The starting design is a 70-residue minibinder that lays its second and third helices against a largely helical surface of a 14-3-3 domain-containing protein from oak (Quercus). All structures and binding changes here are computed rather than measured, and reflect how a model judges each variant's interface.

Target sequence: MNRSDHQPKTKAMTPSAREENVYMAKLFEQAQWYKEMVEFMEKVSAAVESKELTIKERNLLSIAYKNKIGARRALWRIISSIEQKEESHGNEDHVSMIQDYRSKIES

Starting binder sequence: SSFKEEAEKRLEILEKIVKDNPELQEFFKSVKFLIDLIFELSDDDESEEVIALVNVLFEDLGDFIEKILN

Structure prediction before any mutation:
């Protein structure tokens, strides 16, 4: 068993602030506001190394990212379909805007 | 619809924020085009799918603005 339970050197968070962020993440999960849920759980994650997260905190972070990733995958499929249709119709400006979006997100 | 109206108001605010930065304006136009298109193609602007897709686009726009201005 490797013990690395030393306090993170770069960022510290009080136990009560950590619990408040987890509480807010749970509220936003119930509201299905997954962007806000991620924001609060990222504050918790940034304050500690990932191996220091509790099982509950890891599950909440996983839920938040999974739901965000699912919508992103759906968006990617939709814009790919739109791009192909716009290209076949010769709408070069629309294709360029879609490609610009992809380029900025991929970099 | 109230989600679509709120999204349009948010786009108006973000347009003013990016107004003086050509790179931000370029990306704003691309994201606005996609948001407008999702609403145009949607039968229900209040569906969970539409809300989720539009919110991903707003998140990407906000992240890019933060990246460029910071």

On binder helix 2, Phe27, Val31, Phe33, Leu34, Leu37 and Leu41 cover a mostly hydrophobic stretch that includes target Ile79, Ile82, Met97, Ile98 and Tyr101. On helix 3, Leu53, Val56 and Leu57 gather around target Leu75. Binder Glu26, Glu59 and Asp60 form salt bridges with target Lys104, Lys68 and Arg72, respectively. Each round makes replacements in the baseline, the best binder design so far.

Round 1 combines Leu37→Phe and Glu59→Arg. Leu37 rests against target Ile82, while Glu59 lies along target Lys35 and pairs with Lys68. The result is a predicted loss, and the variant cannot be placed reliably on the target. Arginine may be repelled by the two lysines, or phenylalanine may crowd Ile82, but the effects cannot be separated.

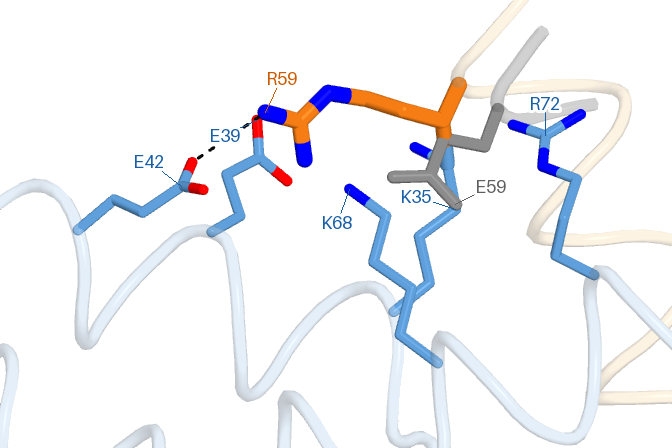
Glu59→Arg, with the old side chain in gray, the new one in orange, and target Lys35, Glu39, Glu42, Lys68 and Arg72 in blue. Dashes in these pictures mark polar contacts in a single prediction; the text counts only contacts that most of the models share.

Round 2 tries Phe33→Met with Asp60→Glu. Phe33 covers target His94, Met97 and Ile98. Asp60, besides pairing with target Arg72, hydrogen-bonds to Tyr101 and sits against both Tyr101 and Ile105. A large loss is predicted, with no dependable bound structure. Although both replacements look conservative, either losing the flat ring or extending the acid by a carbon could spoil a close fit.

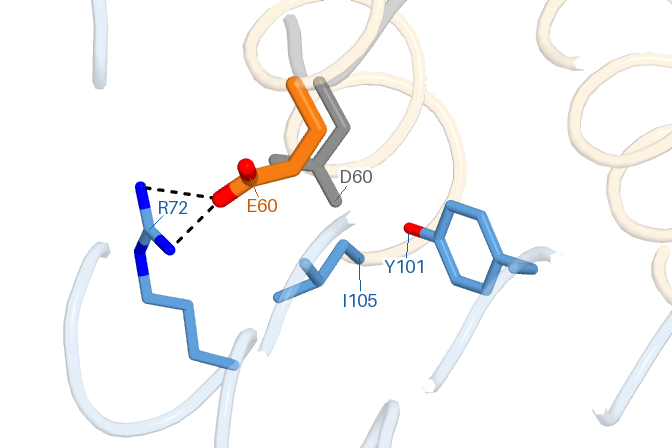
Asp60→Glu beside target Arg72, Tyr101 and Ile105.

Round 3 makes Asp60→Ala alone, at the same helix 3 site among target Arg72, Tyr101 and Ile105. This brings a large predicted loss and leaves the binder's placement uncertain. Alanine can form neither the salt bridge nor the hydrogen bond, which suggests that the carboxylate helps anchor this helix.

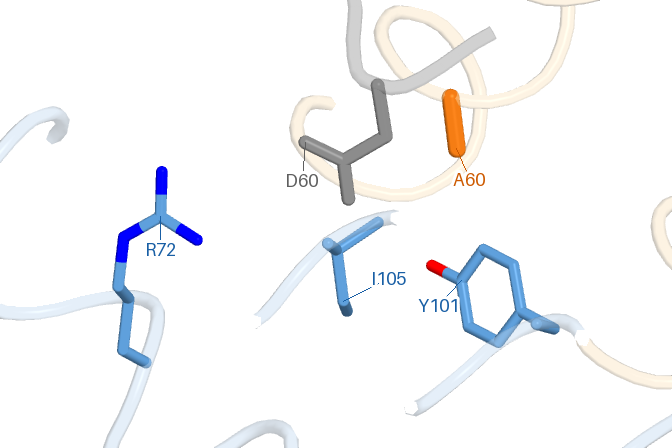
Asp60→Ala with target Arg72, Tyr101 and Ile105.

In round 4, Leu57→Asn changes a helix 3 side chain that touches both target Leu75 and Tyr101. The predicted loss is large, and no reliable complex emerges. Asparagine is shorter and polar, so it probably fills this space poorly while burying an amide that would otherwise bond with water.

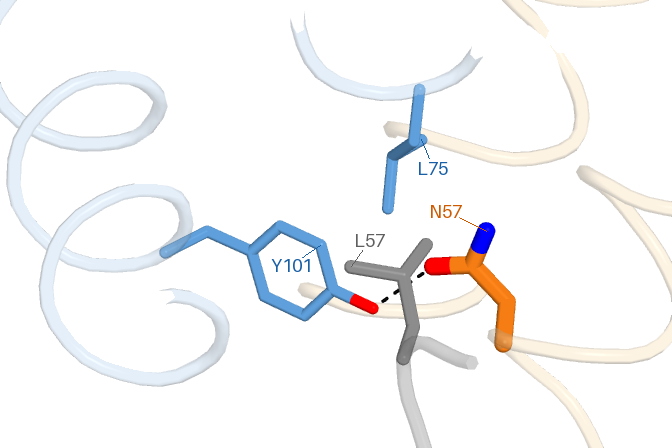
Leu57→Asn near target Leu75 and Tyr101.

Round 5 pairs Leu53→Lys with Asp60→Leu. Leu53 nestles against target Ala74, Leu75 and Ile78, and Asp60 holds its polar links to target Arg72 and Tyr101. Together they give a large predicted loss, without a trustworthy binding position. Removing the carboxylate could be enough, judging by round 3, although a lysine charge on a nonpolar patch may add to the cost.

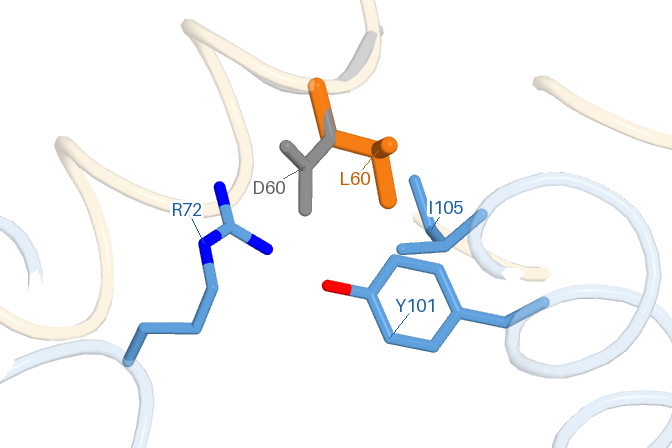
Asp60→Leu, overlaid on the earlier design's pose, with target Arg72, Tyr101 and Ile105.

Round 6 makes Leu53→Met, at the position facing target Ala74, Leu75 and Ile78. This is a predicted gain. Methionine keeps those same partners, and contacts appear elsewhere on helix 3: binder Glu49 meets target Ala74, binder Ile51 meets target Gln32, and binder Asn55 hydrogen-bonds to the backbone of that glutamine. The flexible, still hydrophobic side chain may let the helix settle closer to the target loop carrying Gln32. Met53 joins the baseline.

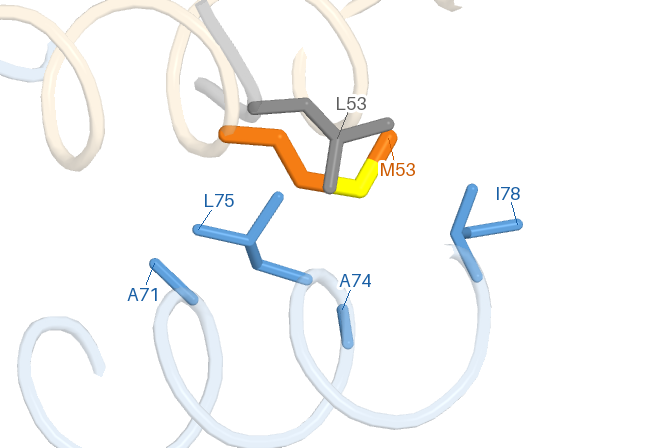
Leu53→Met among target Ala71, Ala74, Leu75 and Ile78.

Round 7 tests Glu48→Leu near the start of helix 3, where glutamate leans on target Gln32. Predicted binding is about level. Leucine touches the same glutamine, and binder Val56 picks up a contact with target Arg72. The charge at position 48 seems to matter little, and the baseline keeps Glu48.

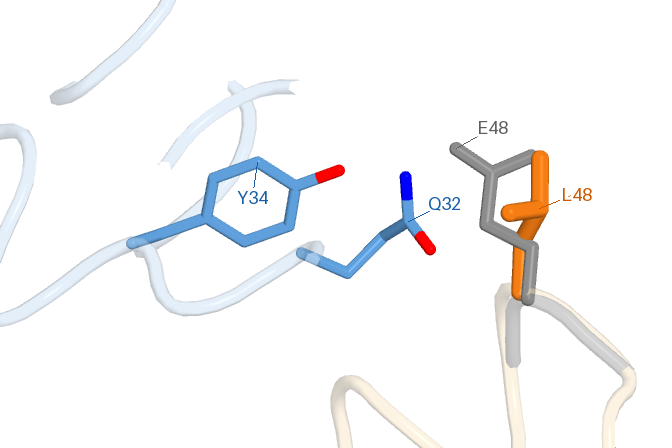
Glu48→Leu next to target Gln32 and Tyr34.

In round 8, Phe27→Gln replaces a helix 2 ring lying against target Tyr101 and Lys104. A large predicted loss follows, and the bound arrangement becomes uncertain. A flexible amide probably cannot match the broad nonpolar face that phenylalanine offers to the tyrosine ring and the lysine's carbon chain.

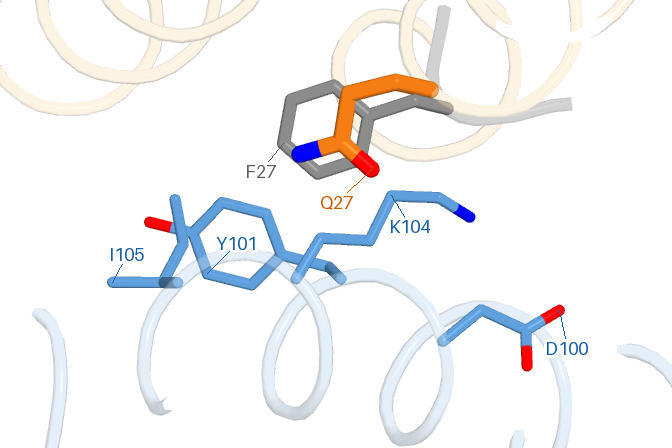
Phe27→Gln with target Asp100, Tyr101, Lys104 and Ile105.

Round 9 applies the same exchange on helix 3, Phe64→Gln, where the ring contacts target Lys104. The prediction is essentially unchanged. Glutamine only grazes the lysine, so this contact appears dispensable. Unlike binder Phe27, Phe64 does not also lie against target Tyr101, which may explain the difference. The replacement is not carried forward.

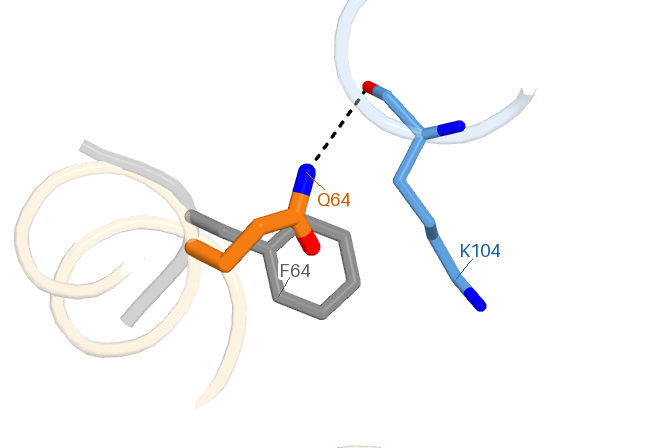
Phe64→Gln beside target Lys104.

Round 10 makes Phe33→Asn on helix 2, over target His94, Met97 and Ile98. The variant shows a large predicted loss and has no well-defined position on the target. A small polar side chain likely leaves the methionine and isoleucine without the hydrophobic cover that the ring supplies.

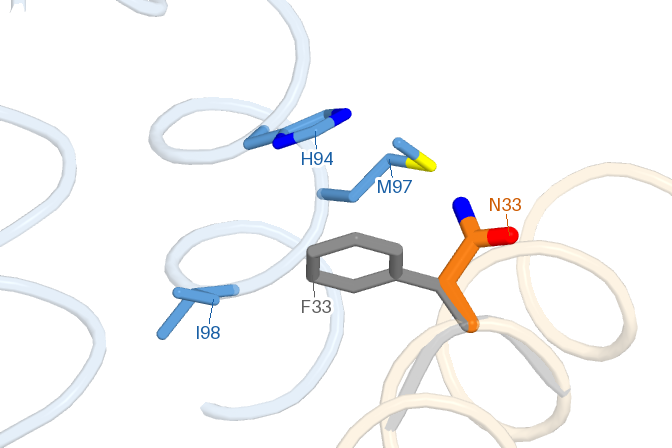
Phe33→Asn, overlaid on the earlier design's pose, with target His94, Met97 and Ile98.

Round 11 introduces Ser30→Tyr on helix 2. In the baseline, this serine hydrogen-bonds to target Asp100 and the backbone of Met97, and fits against Met97 and Tyr101. The outcome is a large predicted loss, with a complex too uncertain to read contacts from. The helices approach closely here, and there is probably too little room for a tyrosine ring, whose hydroxyl would also lie too far out to copy serine's bonds.

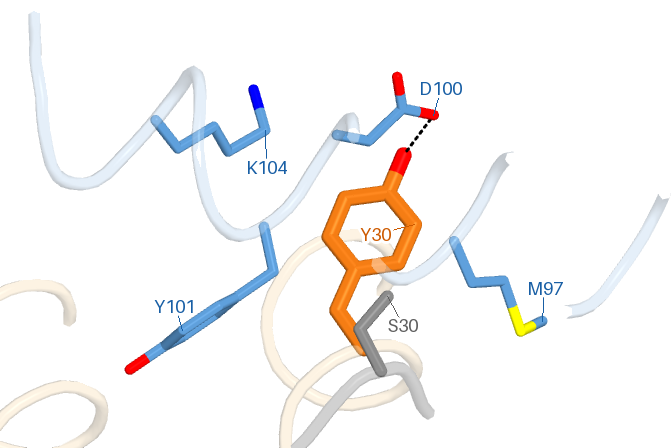
Ser30→Tyr near target Met97, Asp100, Tyr101 and Lys104.

Round 12 joins Phe33→Ser with Ile38→Ala, both on helix 2. Phe33 spans target His94, Met97 and Ile98, whereas Ile38 only brushes target Leu75. The pair incurs a large predicted loss and yields no reliable placement. Losing the ring is a plausible cause, given round 10, but the share due to the smaller side chain at binder position 38 is unknown.

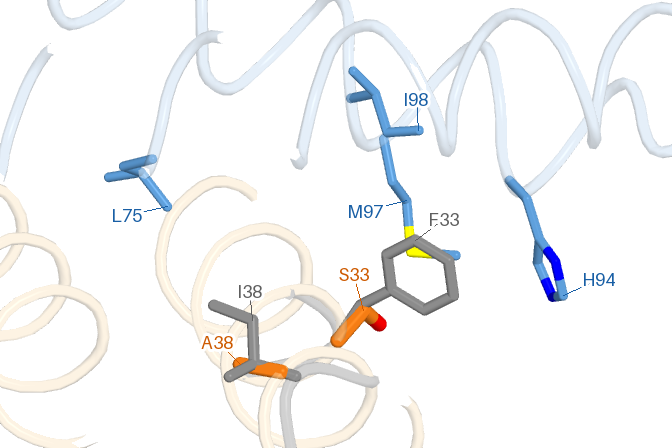
Phe33→Ser and Ile38→Ala, overlaid on the earlier design's pose, with target Leu75, His94, Met97 and Ile98.

Round 13 tries Phe33→Tyr against that same patch of target His94, Met97 and Ile98. A loss is predicted, though a smaller one than with asparagine. Tyrosine preserves the ring's contacts and adds hydrogen bonds to target Glu86 and His94, while a baseline salt bridge between binder Asp63 and target Lys35 disappears. The new bonds may fail to repay the cost of taking the hydroxyl out of water, or they may shift the binder slightly.

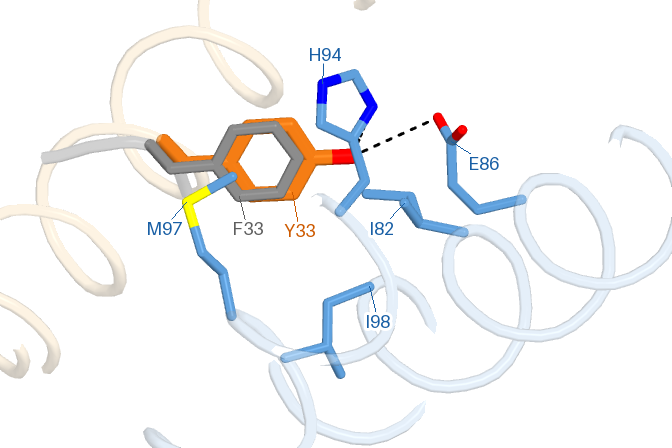
Phe33→Tyr among target Ile82, Glu86, His94, Met97 and Ile98.

Round 14 combines Asn55→His and Glu59→Arg on helix 3. Asn55 bonds to the backbone of target Gln32, and Glu59 in this baseline rests against target Lys35. The predicted loss is large, and the binder finds no dependable position. Both variants containing Arg59 fare poorly, consistent with repulsion near the lysine, but neither isolates it. Histidine could also disturb the backbone hydrogen bond.

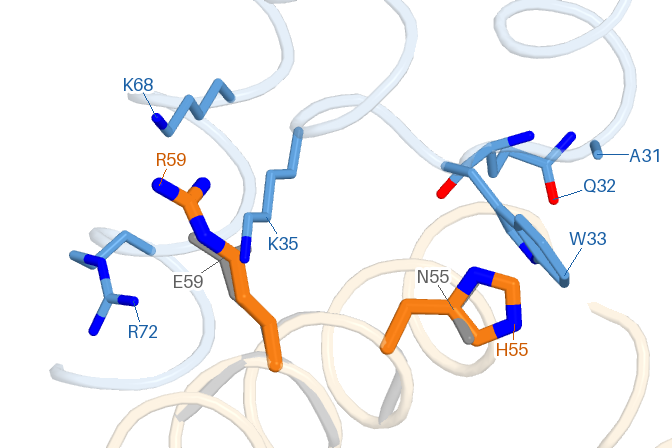
Asn55→His and Glu59→Arg, overlaid on the earlier design's pose, with target Ala31, Gln32, Trp33, Lys35, Lys68 and Arg72.

Round 15 combines Glu6→Met and Glu59→Asp. Glu6, on helix 1, has no consistent contact with the target, and Glu59 lies against target Lys35. The result is a large predicted gain. Asp59 keeps the lysine contact, and now both touches and hydrogen-bonds to target Trp33. Binder Asn55 adds a hydrogen bond to the backbone of target Ala31. The shorter acid may seat helix 3 more snugly against this region while keeping a negative charge near the lysine. Met6 stays out of steady contact, but it could act through the binder's own fold, so the credit belongs to the pair. Both replacements enter the baseline.

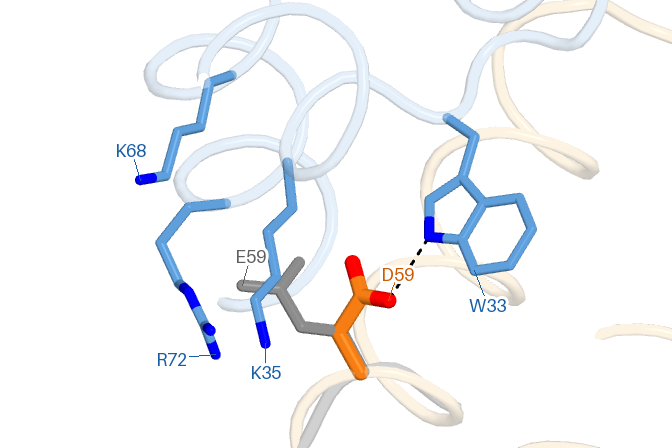
Glu59→Asp with target Trp33, Lys35, Lys68 and Arg72.

Round 16 makes Asp60→Asn, where the aspartate still pairs with target Arg72, bonds to Tyr101 and touches Ile105. This produces a large predicted loss, with no reliable bound structure. Asparagine has nearly the same shape and can still hydrogen-bond, so the result points to the negative charge as a key feature. Glutamate retains that charge in round 2, but there its extra length or the accompanying Phe33 replacement could account for the loss.

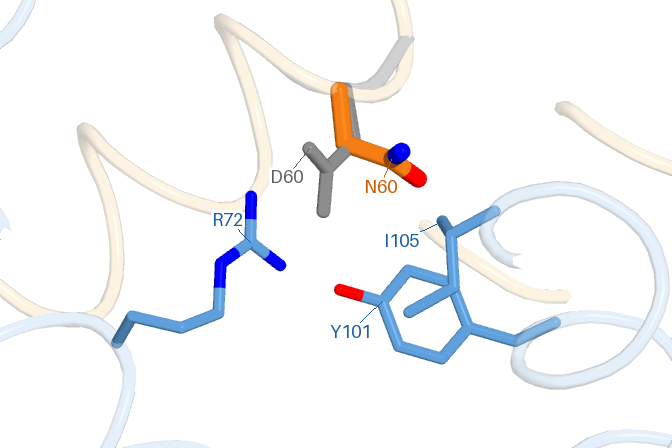
Asp60→Asn, overlaid on the earlier design's pose, with target Arg72, Tyr101 and Ile105.

In round 17, Val56→Gly changes a helix 3 residue seated against target Ala71 and Leu75. A large loss is predicted. Glycine gives up those contacts and makes only a glancing one with target Arg72. It probably leaves a gap in the hydrophobic interface, and its flexible backbone may also weaken the helix.

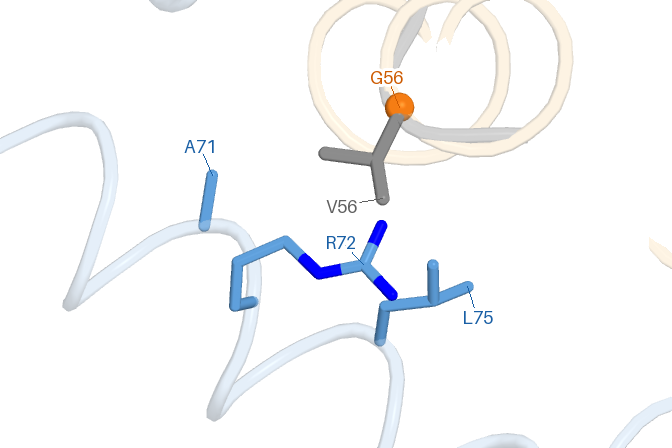
Val56→Gly near target Ala71, Arg72 and Leu75.

Round 18 pairs Lys29→Arg with Asn55→Gln. Lys29, on helix 2, just reaches target Met97, while Asn55 bonds to the backbones of target Ala31 and Gln32 and lies against Trp33. The variant registers a large predicted loss. Arg29 remains marginal to the interface. Gln55 keeps the Ala31 bond and the Trp33 contact, but trades the Gln32 backbone bond for one to Trp33. Binder Arg10 now touches target Trp33, binder Ala52 loses target Tyr34, and binder Asp59 comes close to the like charge of target Glu36. The longer amide may nudge helix 3 out of place, though a contribution from Arg29 cannot be excluded. Neither replacement is kept.

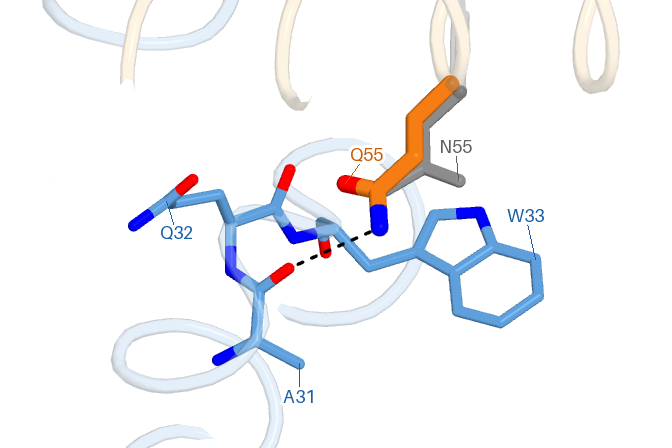
Asn55→Gln beside target Ala31, Gln32 and Trp33.

The best design overall is the baseline from round 15, carrying Glu6→Met, Leu53→Met and Glu59→Asp. It shows a large predicted gain over the start, and its interface is modelled with confidence.

Final binder sequence: SSFKEMAEKRLEILEKIVKDNPELQEFFKSVKFLIDLIFELSDDDESEEVIAMVNVLFDDLGDFIEKILN

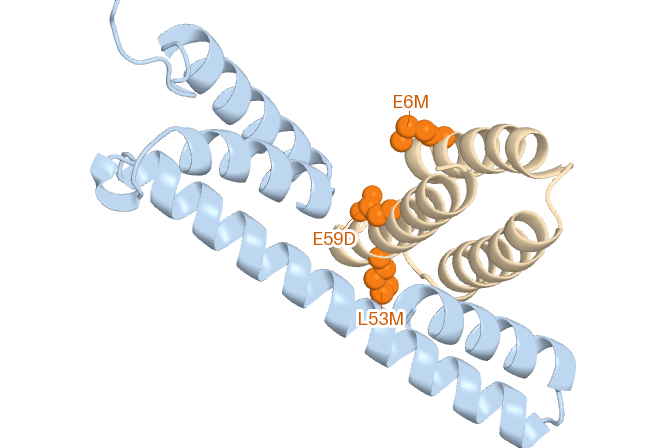
The final complex, with the target in pale blue, the binder in pale orange, and the side chains that differ from the start as orange spheres.

Against this target, the predictions favor a closely fitted hydrophobic face with well-placed polar anchors. On binder helix 2, that means phenylalanine at 27 against target Tyr101 and Lys104, phenylalanine at 33 over target His94, Met97 and Ile98, and a small serine at 30. On helix 3, it means methionine at 53, valine at 56 and leucine at 57 around target Leu75, with aspartate at 60 engaging target Arg72 and Tyr101. Along target Ala31 to Lys35, the short polar side chains of binder Asn55 and Asp59 are favored, although that evidence comes from paired replacements. Binder positions 48 and 64 each tolerate the one alternative tried.

The predictions argue against polar side chains at binder positions 27, 33 and 57, even the added hydroxyl of tyrosine at 33, and against a bulky ring at 30, glycine at 56 or a neutral residue at 60. More tentatively, they disfavor a larger side chain at 55 and a positive charge at 59.